Fitting a nanobody to a heme-degrading domain

The surface this nanobody covers is a patchwork of helix, loop and strand on a bacterial heme-degrading domain-containing protein. It mixes acidic side chains with phenylalanines and takes in the target's N-terminal end.

The target sequence: MDTGIELEKFTNSMALEMGLAVVGLAKSRNQYIALEINRLNQSVFLFVDDSLPVDKHNWLRRKANVAKQFEESSLNVKNDLKNGNMTLEKSFGLDEKDFIAKGGSIPIFVKNAGMVATITVSGLHDEEDHKIIIDALKGKYF

The starting nanobody, numbered sequentially along the chain: QVQLVESGGGLVQAEGSLRLSCLVSGDVSSNYNMGWYRQAPGKQREFVARILRSGKTEYADSVRGRFTISKDNSKKTLYLQMGSLQPEDTAVYYCRLYKSYSYWGQGTQVTVSS

Folding the sequences together gives this model.
């Protein structure tokens, strides 16, 4: 459904606000998530709920790599792979150690600058990981 | 408001070629990701190809090597060049523009006869 977040600008202060909005919504719903906002190679927001396994960083990274590679939400990539009868390894030569096509990562684009960041959630069912980002940010940023 | 209008569909013999066009109109930049999907009768809509704003292209395995996606930003037009067409390519083909919300065209029919 939603494919990316389009902004006029993106700053570290905005990343803090966006991260807190998503984490806050998860807490209000009694949902336990890990969340990272990454400026392509620099983490500018990271939160991992105490109840989650220590390896959640790896899930965040693998989802974000899909959004970066395909310049598209990881949920849309998952759906396109299914609908095209494709896999990351067979069709694109991408190792699942570094890439996972599950919902929860959304690219952030800035007008006239292209893709500048990803926002990634893990810890829920993958479609819900995607949806909580949309629920928290729609109407404020897009 | 954004509108997508597909054209160029029709009836073609197996092993033939066809070029689809998708004209983008309205208040939108031509530098968004765009793609083609198709839906055969009684089947789910399936991904065919897309072109990223960077120019990178991606294809479903069933069409890789036979179809070529491209765009002309000056004409605000997305293309799908379809070669080596087979009866299983018969479908309504839809254009998609990827923004915060995806936009879809109304579709153009492609029929490949054996």
């Amino acid at each position: 459904m939603d494919t990316g977040i389009e902004l006029e600008k993106f700053t570290n202060s905005m990343a803090l606000e966006m991260g807190l909005a998503v984490v806050g919504l998860a807490k209000s719903r009694n949902q336990y998530i890990a969340l990272e906002i990454n400026r392509l190679n620099q983490s500018v927001f990271l939160f991992v709920d105490d109840s989650l396994p220590v390896d959640k960083h790896n899930w965040l990274r693998r989802k974000a790599n899909v959004a970066k590679q395909f310049e598209e939400s990881s949920l849309n990539v998952k759906n396109d792979l299914k609908n095209g009868n494709m896999t990351l390894e067979k069709s694109f030569g991408l190792d699942e150690k570094d890439f996972i096509a599950k919902g929860g990562s959304i690219p952030i684009f800035v007008k006239n600058a292209g893709m500048v960041a990803t926002i990634t959630v893990s810890g829920l069912h993958d479609e819900e990981d995607h949806k909580i980002i949309i629920d928290a940010l729609k109407g404020k940023y897009f | 408001q954004v509108q997508l209008v597909e054209s160029g569909g029709g009836l073609v013999q197996a092993e033939g070629s066809l070029r689809l066009s998708c004209l983008v109109s309205g208040d939108v930049s031509s530098n968004y990701n765009m793609g083609w999907y198709r839906q055969a009768p009684g089947k789910q809509r399936e991904f065919v190809a897309r072109i990223l704003r960077s120019g990178k292209t991606e294809y479903a395995d069933s069409v890789r090597g036979r179809f070529t996606i491209s765009k002309d930003n000056s004409k605000k037009t997305l293309y799908l060049q379809m070669g080596s067409l087979q009866p299983e390519d018969t479908a309504v083909y839809y254009c998609r523009l990827y923004k915060s919300y995806s936009y879809w065209g109304q579709g153009t029919q492609v029929t490949v006869s054996s």

At the outset, the binder's CDR2 lies against target F70, E71 and F92, its framework meets target D80 and M86, and its CDR3 reaches target T3 and E72. Nothing here is measured: the structures and the effect of each mutation both come from computer prediction. Each mutant is built from the running best and compared with it.

L52W, in CDR2, is predicted to diminish binding sharply. The leucine rests against target F70 and E71, but with tryptophan there the model cannot place the binder with confidence. The large indole may simply not fit. The starting design remains the running best.

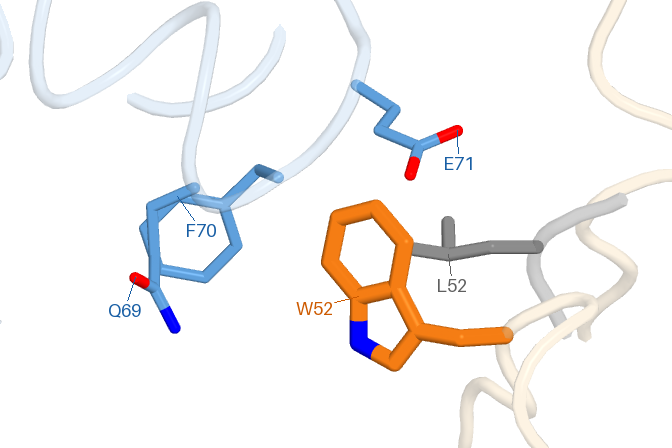
L52W beside target Q69, F70 and E71, with the old side chain gray, the new one orange and the target's residues blue. Throughout, dashed lines are the polar contacts of just the one model drawn; the text counts only contacts that most of the models share.

E58F, also in CDR2, is predicted to boost binding greatly. Both side chains lie against target F70 and F92, so the likely benefit is replacing a charged group with a ring that suits those aromatic neighbors. Binder N33 also gains a hydrogen bond to the side chain of target E71, and binder R50 a salt bridge to target E72. This mutant becomes the running best.

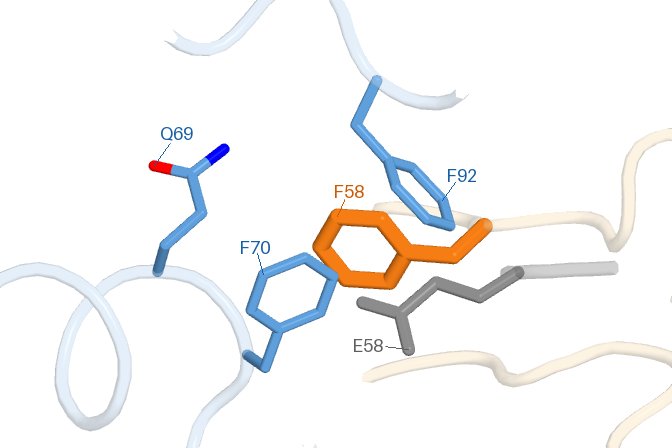
E58F with target Q69, F70 and F92.

With R50K in CDR2, predicted binding diminishes. The arginine pairs with target E72 and hydrogen-bonds to the backbone of target F70. Lysine forms salt bridges to target E72 and D80 but gives up the backbone bond, and the binder shifts, pulling its Y37 and F47 out of their packing against D80. Keeping the charge is apparently not enough in this setting, and arginine stays.

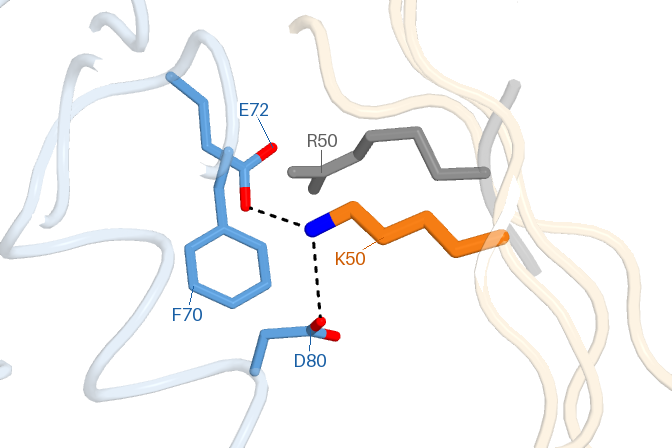
R50K with target F70, E72 and D80.

The CDR1 mutation N33S is expected to diminish binding severely. Asparagine hydrogen-bonds to target E71, whereas serine, probably too short, makes no lasting contact. The binder moves, and its Y37 and F47 lose their hold on target D80. The mutation is dropped.

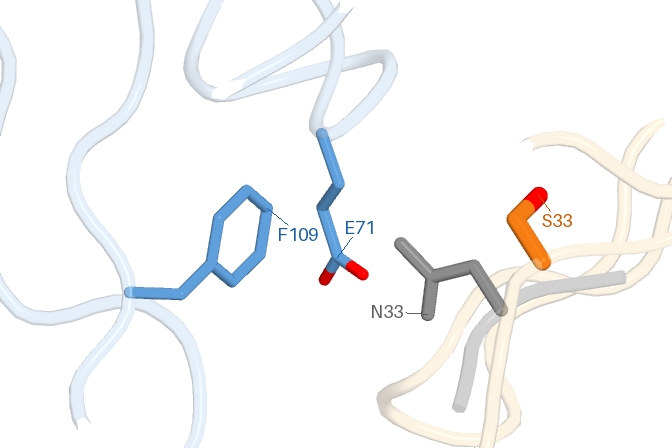
N33S with target E71 and F109.

R53Y, in CDR2, leaves predicted binding about the same. The arginine touches target G114, and the tyrosine finds no stable partner. Elsewhere, gains such as binder F47 meeting target M86 may offset what binder R50 loses at target F70 and E72. The running best is unchanged.

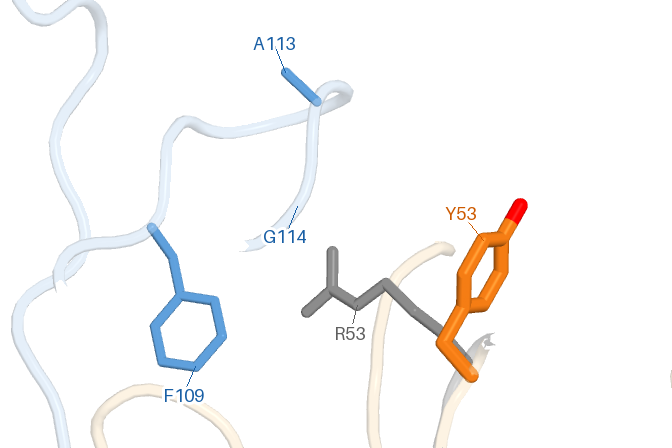
R53Y with target F109, A113 and G114.

For F58Y, the prediction is greatly diminished binding. Tyrosine still sits against target F70 and F92 and even adds hydrogen bonds to target Q69. But the binder shifts, losing the bond from its N33 to target E71 and its framework packing on target D80. Accommodating the hydroxyl seems to cost more than the new bonds return, so phenylalanine stays.

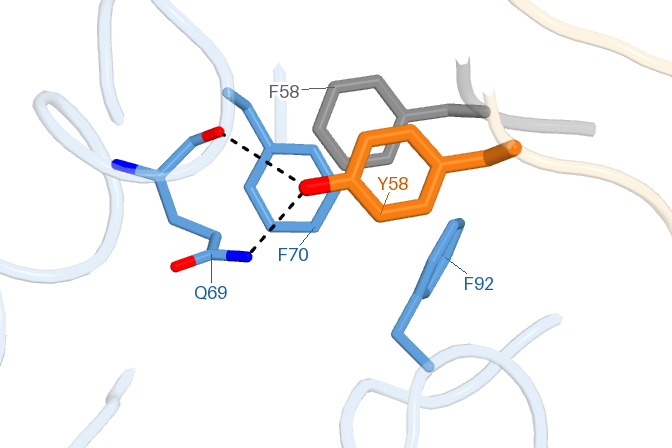
F58Y with target Q69, F70 and F92.

Together, S30G, L52V, F58M and S102P are predicted to diminish binding substantially. Valine touches target F70 and E71, and methionine takes the ring's place against target F70 and F92. Glycine in CDR1 loses the serine's contact with target N112, and proline in CDR3 loses a marginal one with target T3. The binder settles differently, and no single mutation can be blamed. None is kept.

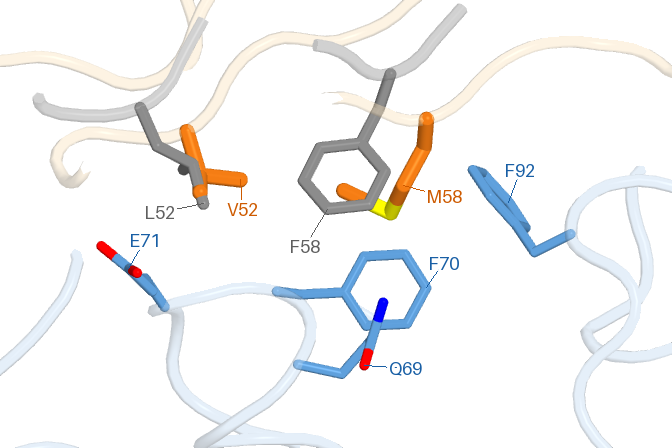
F58M and L52V with target Q69, F70, E71 and F92.

A mutant combining R50A, F58Q, Y59F and S100Y shows a steep fall in predicted binding. Alanine cannot form the salt bridge to target E72, and glutamine trades packing on target F70 and F92 for a bond to the backbone of target Q69. Position 59 loses its faint touch on target F92, while the new CDR3 tyrosine reaches target M1 and D2. Losing both the charge and the ring at 58 plausibly explains the result, and the set is discarded.

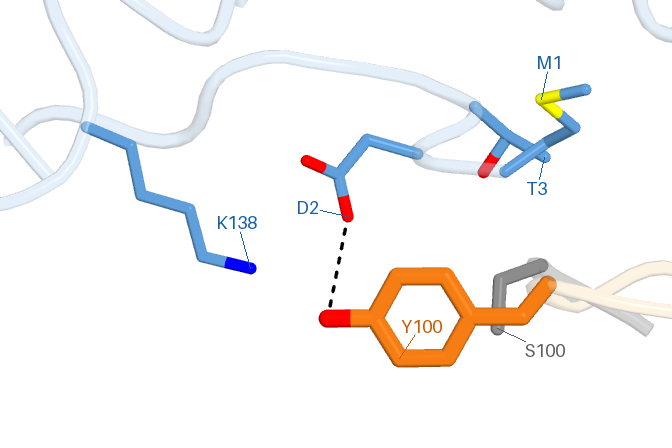
S100Y with target M1, D2, T3 and K138, the old binder overlaid on the new pose.

F58I is predicted to diminish binding by a wide margin. Isoleucine contacts target F70 and F92 just as phenylalanine does, yet the binder shifts and its framework packing on target D80 is lost. Being hydrophobic seems insufficient here, and the flat shape of the ring probably matters. F58 is retained.

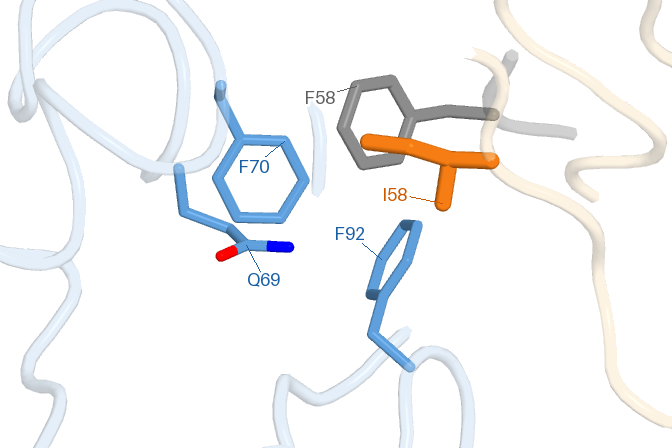
F58I with target Q69, F70 and F92.

S29I, in CDR1, is predicted to boost binding. The serine only grazes target N112, and the isoleucine has no consistent contact at all. Nearby, binder N31 gains a hydrogen bond to N112, so the effect may be indirect, through the shape of the loop. S29I joins E58F in the running best.

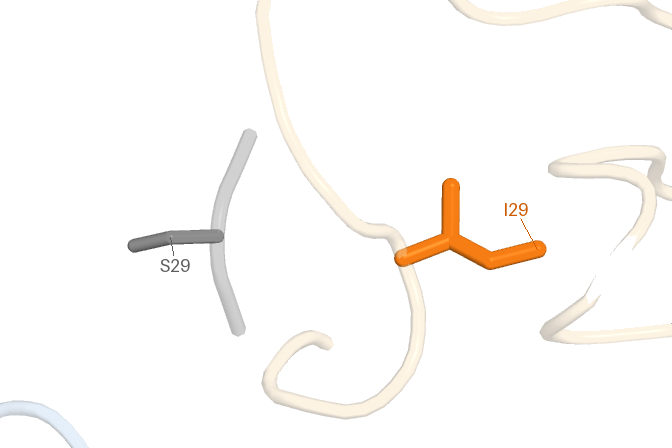
S29I, the old binder overlaid on the new pose, with no target residue close enough to draw.

In CDR3, Y101D is expected to diminish binding markedly. The tyrosine lies against target D2 and K138 and hydrogen-bonds to the lysine. Aspartate keeps none of this, and the binder changes position. It might seem a natural partner for lysine, but it is short and could be repelled by target D2. Tyrosine stays.

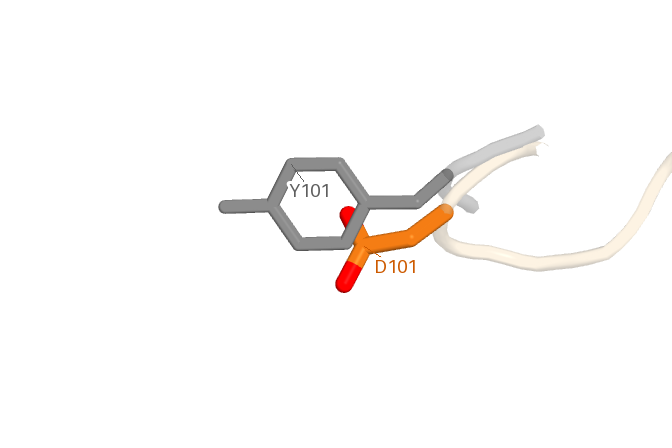
Y101D, the old binder overlaid on the new pose, with no target residue close enough to draw.

Combining N33S, L52I, R53Q and R96L diminishes predicted binding drastically. The original residues supply contacts from binder N33 and L52 to target E71, from binder R53 to target N112, A113 and G114, and a salt bridge from binder R96 in CDR3 to target E72. The mutant has no reliable placement, so its contacts cannot be read. N33S was costly alone, and removing two positive charges near an acidic surface may add to that. All four are dropped.

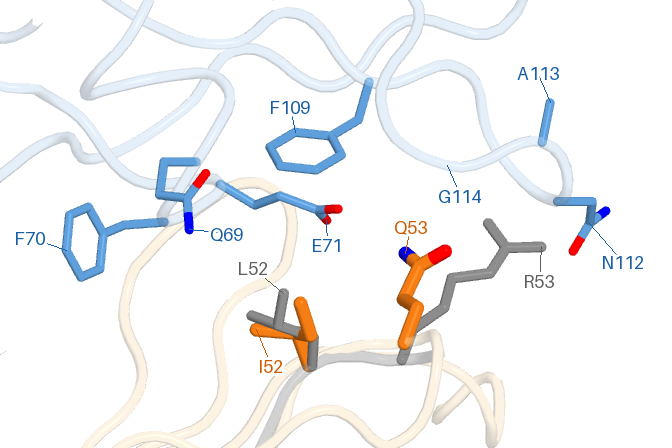
R53Q and L52I overlaid on the earlier design's pose, with target F70, E71, F109 and N112 among the residues drawn.

M34V, R50K, L52T and S100N together are predicted to boost binding. Threonine keeps the leucine's contact with target E71 and adds a hydrogen bond to it, while lysine preserves the salt bridge to target E72. Position 100 trades contacts with target F142 and the E6 backbone for hydrogen bonds to target T3 and packing on E6. Position 34 stays out of the interface.

Binder R53 also regains the starting design's salt bridge to target E6 and contact with target F109, though binder N31 and N33 each lose a hydrogen bond. The credit belongs to the group, and R50K, unfavorable alone, may be either helped or merely tolerated in this company. All four enter the running best.

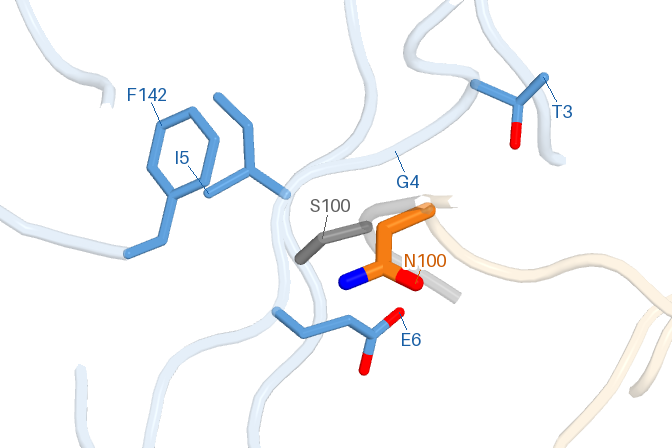
S100N with target T3, G4, I5, E6 and F142.

The set N33R, K50Q, T52I and Y101R is predicted to diminish binding heavily. Arginine at 33 replaces a bond to the backbone of target E71 with salt bridges to target E72 and D80. Meanwhile, glutamine gives up the lysine's pairing with E72, isoleucine cannot hydrogen-bond to E71, and arginine at 101 loses target K138. The binder shifts, and its Y37 and F47 leave D80. The new salt bridges evidently do not compensate, and the set is rejected.

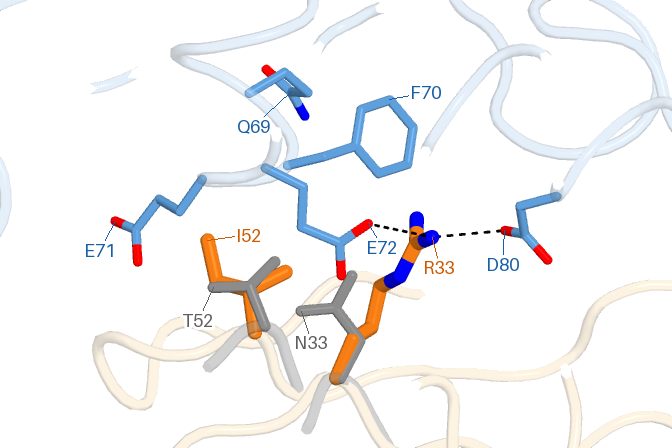
N33R and T52I with target Q69, F70, E71, E72 and D80, the old binder overlaid on the new pose.

With K50W, F58N, R96E and S102K, predicted binding diminishes greatly. These replace the salt bridge to target E72, the ring against target F70 and F92, a hydrogen bond to target N76 and a slight touch on target T3. No dependable pose emerges. Glutamate at 96 may also be repelled by the acidic surface, though the causes cannot be separated. The running best stands.

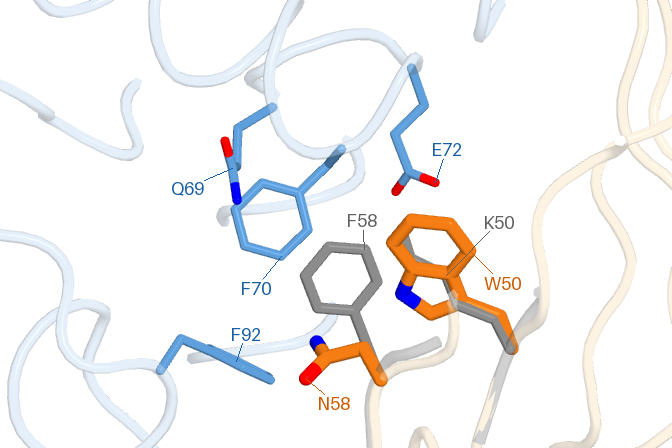
F58N and K50W overlaid on the earlier design's pose, with target Q69, F70, E72 and F92.

Y98T, in CDR3, makes little difference to predicted binding. Tyrosine touches target T3 and E72 and hydrogen-bonds to the latter, while threonine keeps only T3. Binder R96 picks up a salt bridge to E72, which may cover the loss. With no clear gain, tyrosine is kept.

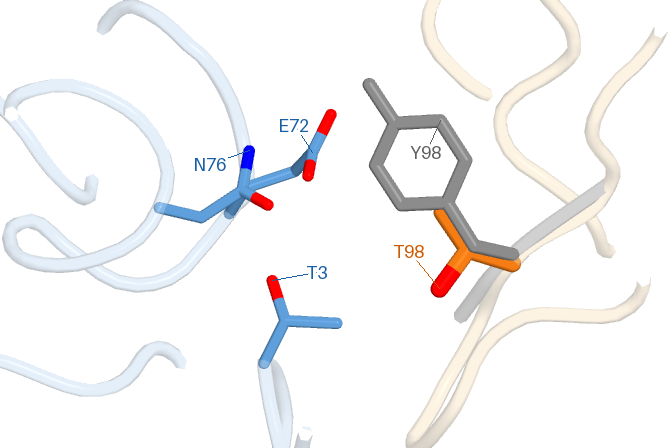
Y98T with target T3, E72 and N76.

Reverting one position with T52L is predicted to diminish binding. Leucine rests on target F70 and E71 but cannot make threonine's hydrogen bond to E71. This isolates one member of the earlier group and suggests that a small hydroxyl-bearing side chain suits the spot better than a purely hydrophobic one. Threonine stays.

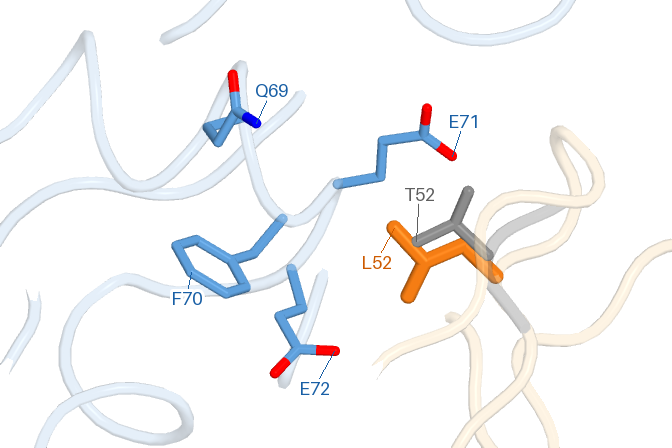
T52L with target Q69, F70, E71 and E72.

S54Y, in CDR2, brings a large drop in predicted binding. Serine hydrogen-bonds to target E71 through both its backbone and its side chain. Tyrosine spreads over target E71, F109 and G114 but loses those bonds, and the extra packing appears to be a poor substitute. Serine is retained.

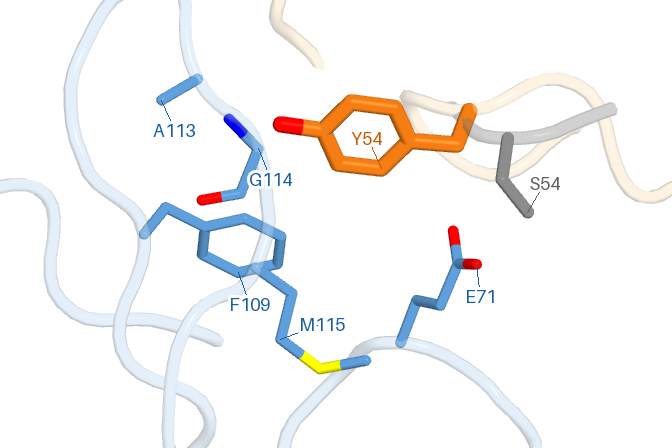
S54Y with target E71, F109, A113, G114 and M115.

The best design overall carries S29I, M34V, R50K, L52T, E58F and S100N. It has a confidently modelled interface and is predicted to bind far better than the starting nanobody.

Its sequence: QVQLVESGGGLVQAEGSLRLSCLVSGDVISNYNVGWYRQAPGKQREFVAKITRSGKTFYADSVRGRFTISKDNSKKTLYLQMGSLQPEDTAVYYCRLYKNYSYWGQGTQVTVSS

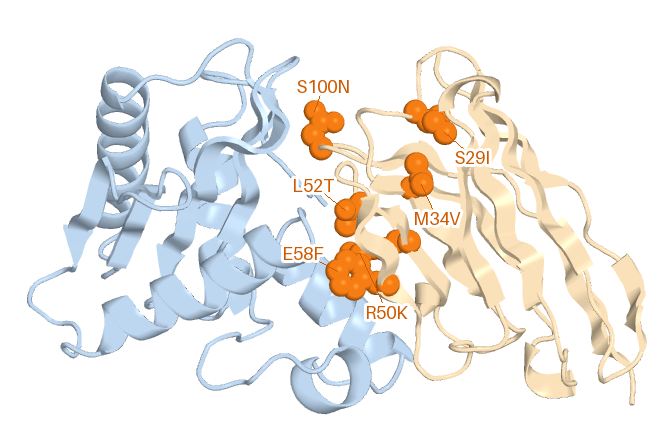
The whole final complex, with the target pale blue, the binder pale orange and the side chains that differ from the start shown as orange spheres.

For this target, the predictions favor a phenylalanine at binder position 58, set against target F70 and F92, and compact hydrogen-bonding side chains around target E71: asparagine at 33, threonine at 52 and serine at 54. They favor a positive charge at 50 facing target E72, with the choice of arginine or lysine seeming to depend on the other mutations present. In CDR3, they favor tyrosine at 101 against target K138, while the backbone at 99 and 100 pairs with target G4 and T3. Binder Y37 and F47 are never mutated, but their packing on target D80 disappears in many of the mutants predicted to be weaker, so it looks worth preserving. Isoleucine at 29 appears to help indirectly, and positions 53 and 98 each tolerate the single substitution tried.

The predictions argue against bulky aromatics at 52 and 54, serine at 33, aspartate at 101, and even close relatives of phenylalanine at 58. They also warn against judging a mutation by the bonds it adds, since a new hydrogen bond or salt bridge can come with a shift that costs the binder its hold elsewhere.